The starting design was a helical minibinder of 67 residues that rested its second and third helices against a ParE-like toxin domain-containing protein from Caudoviricetes. All structures and binding changes described here were predicted by computer, not measured.

Target sequence, possibly one domain of the protein: MKKVKVDNTQLRIHFKAQTKVLDKAIRIVKDYNNGSVRARRLGCGLFSVIDVSHNERIVIKNKTLNLMTHEQYNKFVERR

Starting binder: SYRAFIRAIARIAEEYIRRYPGNDEIFFNAMMTLDAADDYLDDEDATEEEEREDAEDILELLRELLA

Predicted complex (target, then binder):
Amino acid sequence: MKKVKVDNTQLRIHFKAQTKVLDKAIRIVKDYNNGSVRARRLGCGLFSVIDVSHNERIVIKNKTLNLMTHEQYNKFVERR
Amino acid sequence: SYRAFIRAIARIAEEYIRRYPGNDEIFFNAMMTLDAADDYLDDEDATEEEEREDAEDILELLRELLA
Repeated sequence: MKKVKVDNTQLRIHFKAQTKVLDKAIRIVKDYNNGSVRARRLGCGLFSVIDVSHNERIVIKNKTLNLMTHEQYNKFVERR
Repeated sequence: SYRAFIRAIARIAEEYIRRYPGNDEIFFNAMMTLDAADDYLDDEDATEEEEREDAEDILELLRELLA
């Protein structure tokens, strides 16, 4: 798990991401922080998600942003 | 080695999932811990430094699960 500080927020990275993916995620986090991007709520509203691409998601838990693969995200939302 | 400790952490994460069904925060934290533990145990090519850093990160995830 790598950690990247973006503005006043921390992005946790839960897989070995290509530089291209990391750069895109950082830009999205900046846009989220300034209000240009909105996350959608999940289930009971404890979590929110932003789509980065087909294969990557940012899950928001409290103040922590979590970049993960679509497969990791599906494990969470499908609850096994 | 760290592998024995990481296996124990994985078992703890699995127990939390079983014990607290329907708790979304526990499930999220436990699944992230378990995923990281499984990746660690499957990685045969990590350097000694990478193994230490990964083990420290898994311990941080465990601390959050137990908090």

From the binder's second helix, Phe28 reached into a largely hydrophobic target patch around Phe47, Val59, Met68 and Phe76, flanked by the binder's Phe27, Met31 and Met32. On the third helix, Glu60 and Glu64 paired with the target's Arg12. Below, mutated residues always belong to the binder, and the partners they touch belong to the target.

The first mutant had alanine in place of Glu60, which had formed salt bridges with the target's Lys3 and Arg12. It underperformed the starting design in silico by a wide margin. No reliable binding pose emerged, suggesting that those charge pairs helped anchor the third helix.

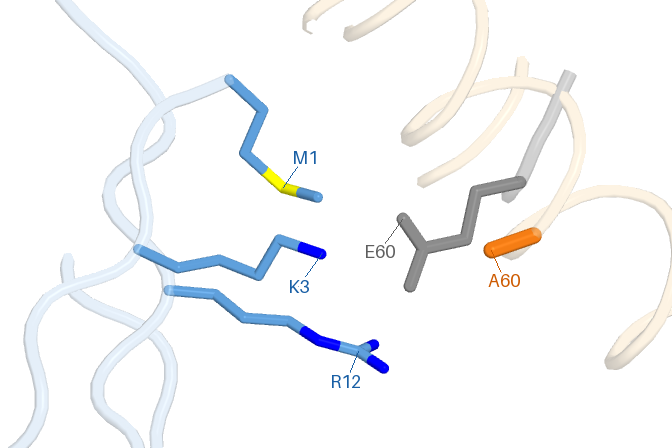
Alanine (orange) in place of Glu60 (gray), with target Met1, Lys3 and Arg12 (blue). In every panel, a dashed line is a polar contact in that particular model; some don't hold up in repeat predictions, and the text doesn't count them.

Next came tyrosine in place of both Phe27 and Asp57, methionine in place of Phe28 and isoleucine in place of Glu60. Both phenylalanines had touched the target's Phe76, and Asp57 its Met1. This mutant greatly underperformed in silico. Met28 reached only Leu46 and Phe47, and Ile60 made no salt bridges, so lost packing and charge pairing probably both contributed.

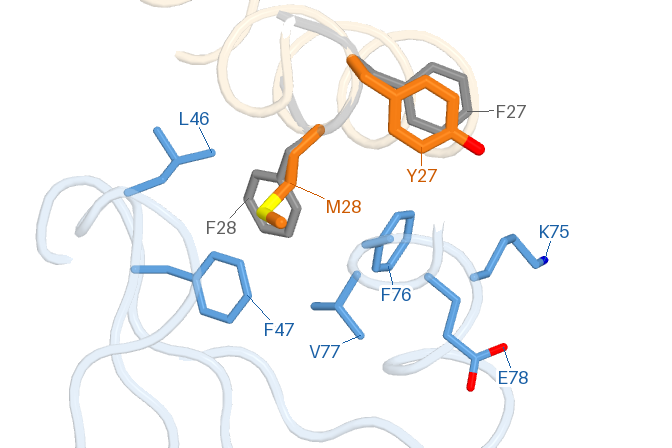
Methionine in place of Phe28 and tyrosine in place of Phe27 near target Leu46, Phe47 and Phe76, with the old binder laid onto the new pose.

Another mutant put threonine in place of Gly22, serine in place of Asp57, and phenylalanine in place of Asp24 and Leu61. Asp24 had paired with the target's Arg79, which Gly22 grazed, while Asp57 and Leu61 touched Met1. In silico it underperformed badly. It could not be placed with confidence, perhaps because two acids were removed opposite a basic surface.

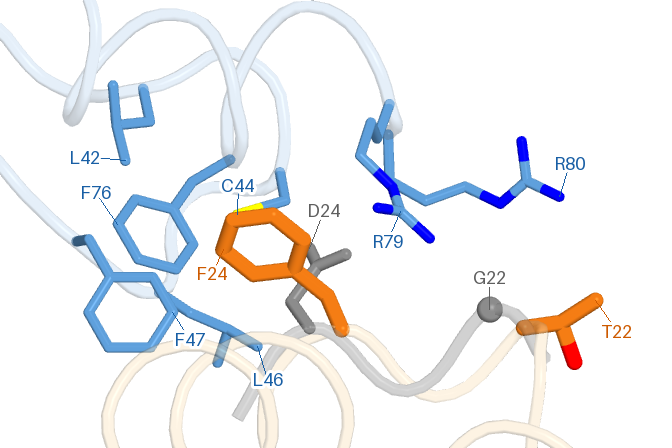
Phenylalanine in place of Asp24 and threonine in place of Gly22, near target Phe47 and Arg79.

Methionine in place of Pro21, glutamate in place of Asp24 and leucine in place of Phe27, all near the target's Arg79, came with phenylalanine in place of Met32, which had touched His14 and Met68. The set heavily underperformed in silico. Its pose was uncertain, and no one mutation could be blamed.

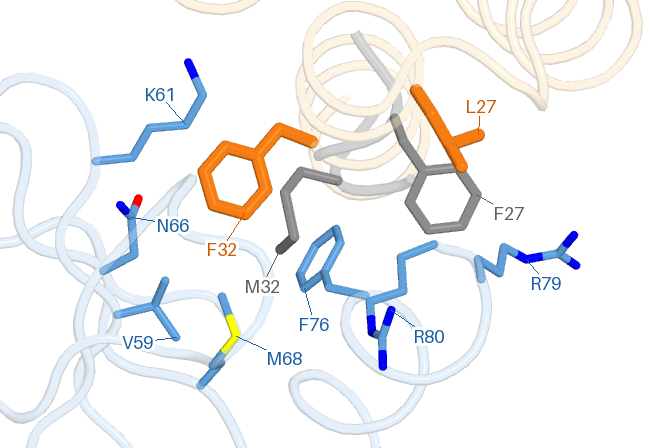
Phenylalanine in place of Met32 and leucine in place of Phe27, near target Met68, Phe76 and Arg79.

The second helix then received tyrosine in place of Phe28, lysine in place of Met31 and glutamate in place of Asp35. Met31 and Asp35 had both contacted the target's Lys75. This mutant severely underperformed in silico and had no dependable pose. A hydroxyl in the hydrophobic patch and a positive charge beside Lys75 were plausible liabilities.

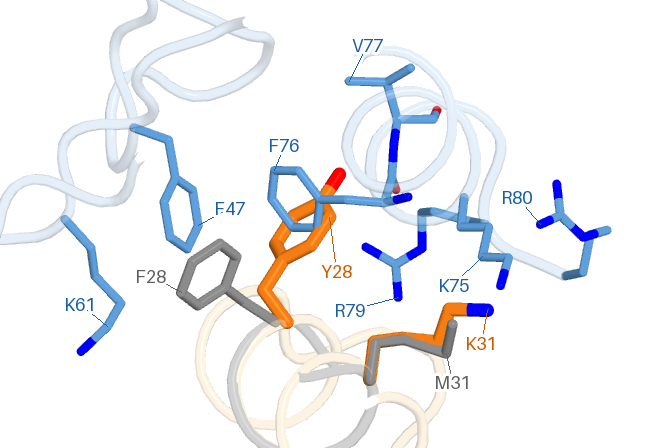
Tyrosine in place of Phe28 and lysine in place of Met31, laid onto the earlier pose near target Phe47, Lys75 and Phe76.

Glutamate in place of Asp24 and phenylalanine in place of Met32 returned, with asparagine in place of Phe27 and methionine in place of Leu61. The original residues had touched target partners including Arg79, Met68, Phe76 and Met1. Underperformance in silico was again large, with no trustworthy pose to explain it.

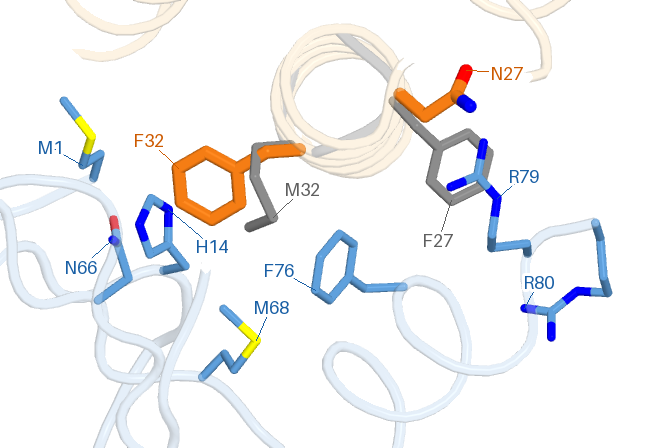
Phenylalanine in place of Met32 and asparagine in place of Phe27, laid onto the earlier pose near target His14, Met68 and Phe76.

Leucine in place of Met32, glutamate in place of Asp35 and tryptophan in place of Glu64 altered partners of the target's Met68, Gln72 and Arg12, respectively. The trio sharply underperformed in silico. Its placement was unresolved, although removing an acid from beside Arg12 may have mattered.

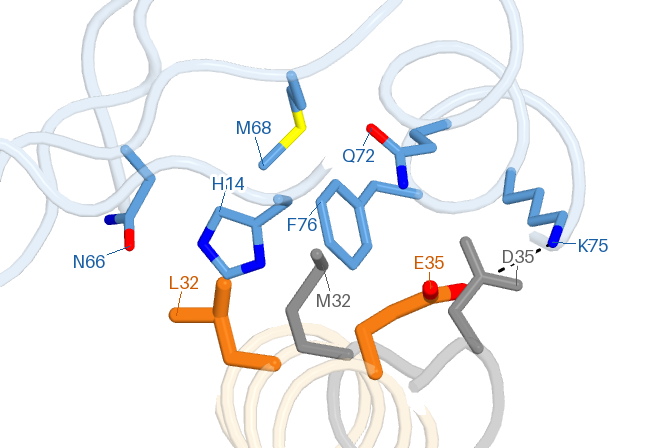
Leucine in place of Met32 and glutamate in place of Asp35, near target Met68, Gln72 and Lys75.

Leucine in place of Tyr40 changed a second-helix residue with no consistent target contact. The mutant outperformed the starting design in silico and became the best design so far. Leu40 made no steady contact either, but the binder's Glu25 gained a salt bridge to the target's Lys61, and Phe28 exchanged Asn66 for Val77. The benefit was probably indirect, through how the helix sat.

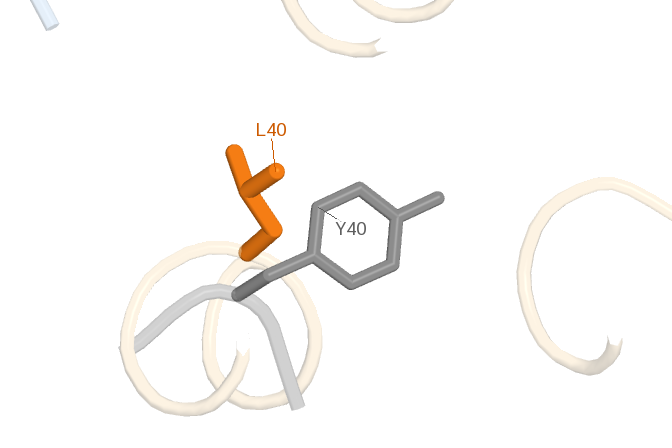
Leucine in place of Tyr40, with no target residue close enough to be drawn.

With Leu40 carried forward, tyrosine was tried in place of Asp39, which had only brushed the target's His14. In silico, this greatly underperformed the best design so far. No convincing pose remained, so the contacts offered no explanation.

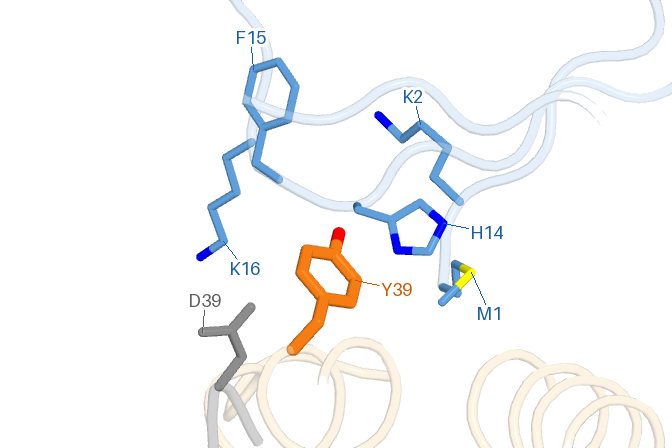
Tyrosine in place of Asp39, near target His14, Phe15 and Lys16.

Histidine in place of Asp24 accompanied tyrosine in place of both Phe27 and Asp35. Asp24 and Phe27 had contacted the target's Arg79, and Asp35 had hydrogen-bonded to Gln72. The combination underperformed markedly in silico. Both tyrosines formed hydrogen bonds to the target backbone, but the Arg79 salt bridge vanished and the binder's Phe28 lost Val59, Met68 and Val77, possibly outweighing the gains.

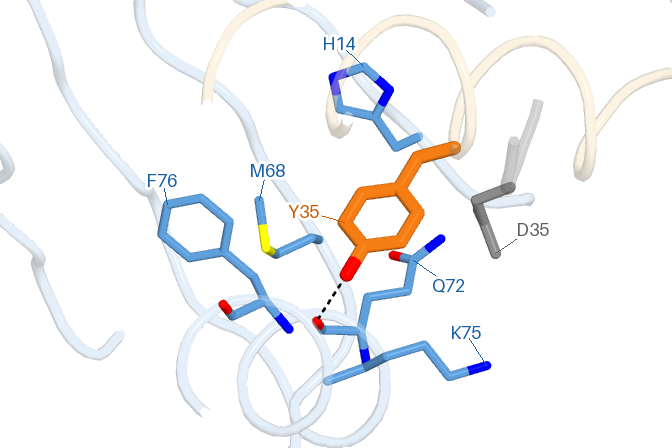
Tyrosine in place of Asp35, near target His14, Met68, Gln72 and Phe76.

The following mutant had tyrosine in place of Phe28, alanine in place of Asp35, proline in place of Glu60 and phenylalanine in place of Leu61. These positions had engaged the target's hydrophobic patch, Gln72, Arg12 and Met1. It underperformed drastically in silico, without a settled pose. Proline removed a paired charge and may also have distorted the third helix.

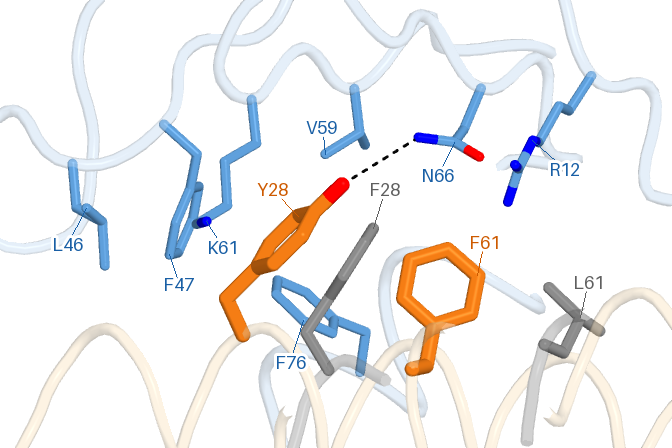
Tyrosine in place of Phe28 and phenylalanine in place of Leu61, near target Arg12, Phe47 and Val59.

Leucine in place of Met31 changed a side chain lying against the target's Phe76. In silico, the mutant underperformed by a large margin. Leu31 kept that contact and added Lys75, but the binder's Phe28 lost Val77 and its Asp35 lost Phe76. The branched side chain may have fitted less easily than flexible methionine.

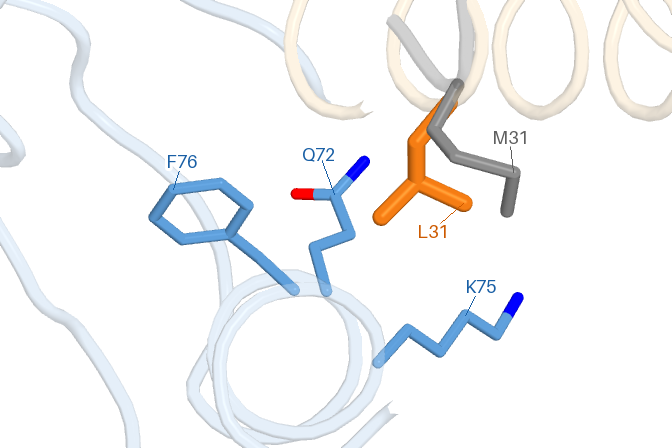
Leucine in place of Met31, near target Gln72, Lys75 and Phe76.

Phenylalanine went in place of Asp35, a partner of the target's Gln72 and Phe76. This mutation strongly underperformed in silico. The ring met His14, Met68 and Gln72, but the hydrogen bond was gone and the binder's Phe28 lost Val59, Met68 and Val77. In this background, the new packing seemed to come at the expense of the old.

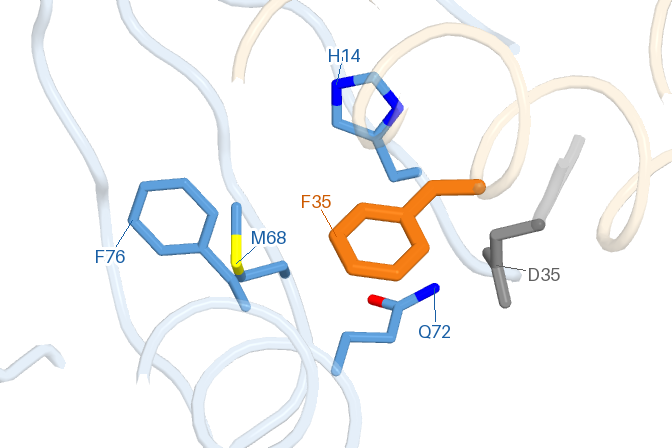
Phenylalanine in place of Asp35, near target His14, Met68, Gln72 and Phe76.

Phenylalanine in place of Asp35 was then joined by aspartate in place of Glu25, glutamine in place of Met31 and glutamate in place of Asp57. Those three had touched the target's Lys61, Phe76 and Met1, respectively. The mutant underperformed severely in silico. Glu57 gained a salt bridge to Lys3, but polar Gln31 scarcely reached Phe76, probably weakening the hydrophobic contact.

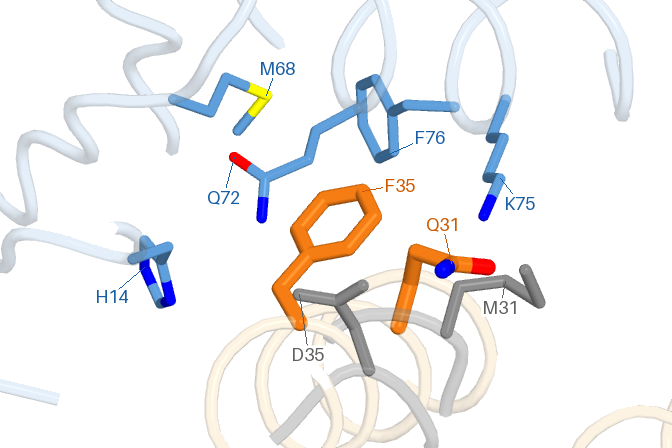
Phenylalanine in place of Asp35 and glutamine in place of Met31, near target His14, Met68 and Phe76.

A related mutant combined aspartate in place of Glu25 and phenylalanine in place of Asp35 with tyrosine in place of both Phe27 and Asp39. Phe27 had lain against the target's Phe76 and Arg79, while Asp39 grazed His14. It outperformed the best design so far in silico, and all four mutations were kept.

Tyr27 hydrogen-bonded to the backbone of the target's Lys75 and Phe76, and Asp25 preserved the Lys61 salt bridge. Phe35 now reached Phe76 as well as His14, Met68 and Gln72, while Tyr39 spread over Met1, Lys2, His14, Phe15 and Lys16. Since Phe35 and Tyr39 had each underperformed alone, the mutations apparently depended on one another, perhaps because these rings, a helical turn apart, settled around His14 together.

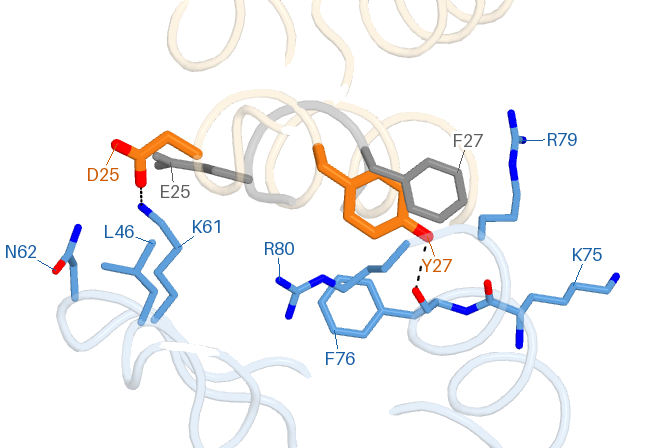
Tyrosine in place of Phe27 and aspartate in place of Glu25, near target Lys61, Lys75, Phe76 and Arg79.

Onto that design went arginine in place of Met32, isoleucine in place of Tyr39 and glutamate in place of Asp57. Met32 and Tyr39 had shared the target's His14, and Asp57 had paired with Lys3. The result greatly underperformed in silico. Arg32 sat near the target's Arg12, Ile39 retained only His14 and Phe15, and Glu57 made no salt bridge, so repulsion and lost contact were likely causes.

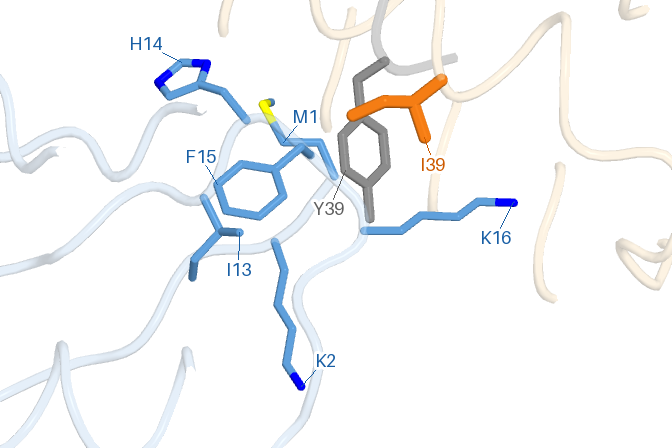
Isoleucine in place of Tyr39, near target Lys2, His14, Phe15 and Lys16.

Another mutant carried methionine in place of Leu34, leucine in place of Phe35 and asparagine in place of Asp54. Leu34 had skimmed the target's Arg79, Phe35 had bridged His14 and Phe76, and Asp54 had hydrogen-bonded to Met1's backbone. In silico it underperformed heavily. Leu35 missed His14 and Met68, and Asn54 had no lasting contact, suggesting that the ring's reach, the acid or both had mattered.

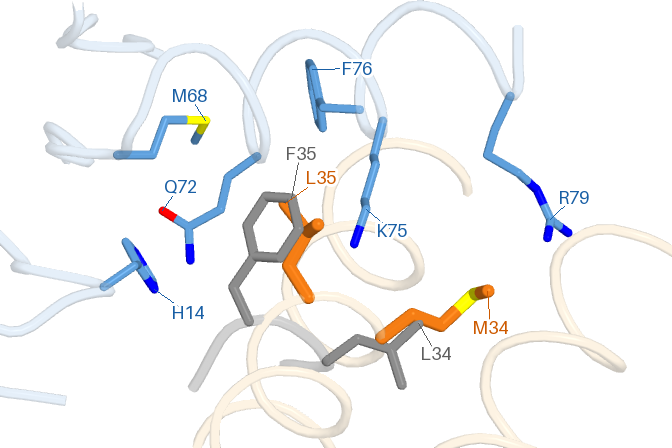
Leucine in place of Phe35 and methionine in place of Leu34, near target His14, Met68, Phe76 and Arg79.

Arginine in place of Pro21 and proline in place of Glu48, at positions without steady target contact, came with tyrosine in place of Asp57, a partner of Met1 and Lys3. In silico this mutant outperformed the best design so far, and it was kept. From its loop, Arg21 formed backbone-mediated hydrogen bonds with the target's Arg79, and Tyr57 lay against Lys2, Lys3 and Arg12, whose long, cationic side chains can suit an aromatic ring. Either could have helped, while Pro48 remained off the interface.

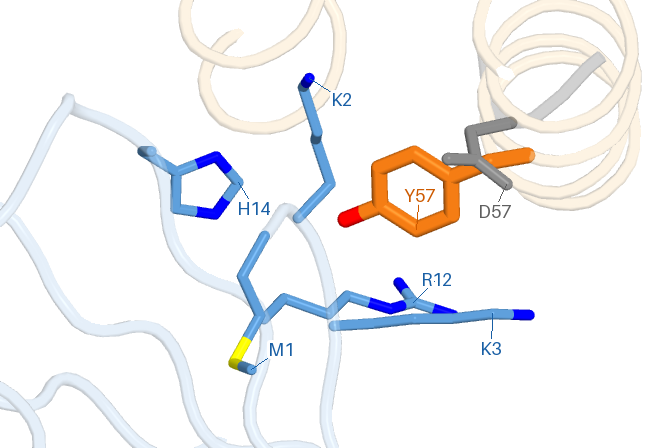
Tyrosine in place of Asp57, near target Lys2, Lys3 and Arg12.

That mutant was the best overall and far outperformed the starting design in silico. It carried Arg21, Asp25, Tyr27, Phe35, Tyr39, Leu40, Pro48 and Tyr57.

Final binder: SYRAFIRAIARIAEEYIRRYRGNDDIYFNAMMTLFAADYLLDDEDATPEEEREDAEYILELLRELLA

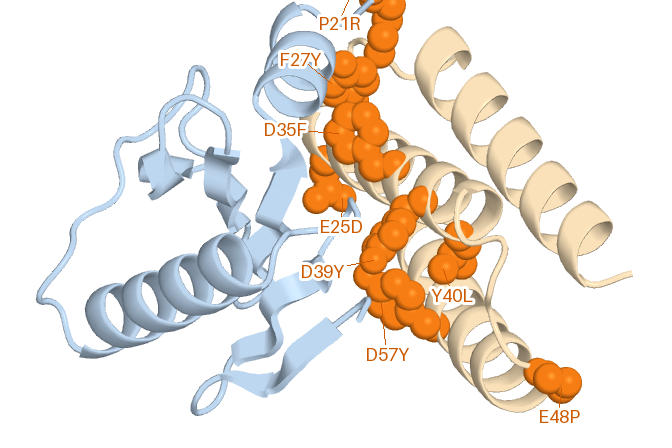
The whole final complex, with the target pale blue, the binder pale orange and side chains that differ from the start as orange spheres.

For this target, the predictions favored a helix with a hydrophobic, aromatic face: Phe28 in the target's Phe47, Val59 and Phe76 patch, flexible methionines at binder positions 31 and 32, Tyr27 bonding to the target backbone, and Phe35 with Tyr39 around the target's His14. They also favored surrounding acids, with the binder's Asp24, Asp25 and Asp54 meeting the target's Arg79, Lys61 and Lys2, and its Glu60 and Glu64 meeting Arg12. Arg21 and Tyr57 added contacts at the edges. The predictions disfavored removing Glu60, putting leucine at 31, or introducing either ring at 35 or 39 alone. On weaker evidence from combined mutations, they also argued against replacing Phe28 or placing a positive charge at binder position 32.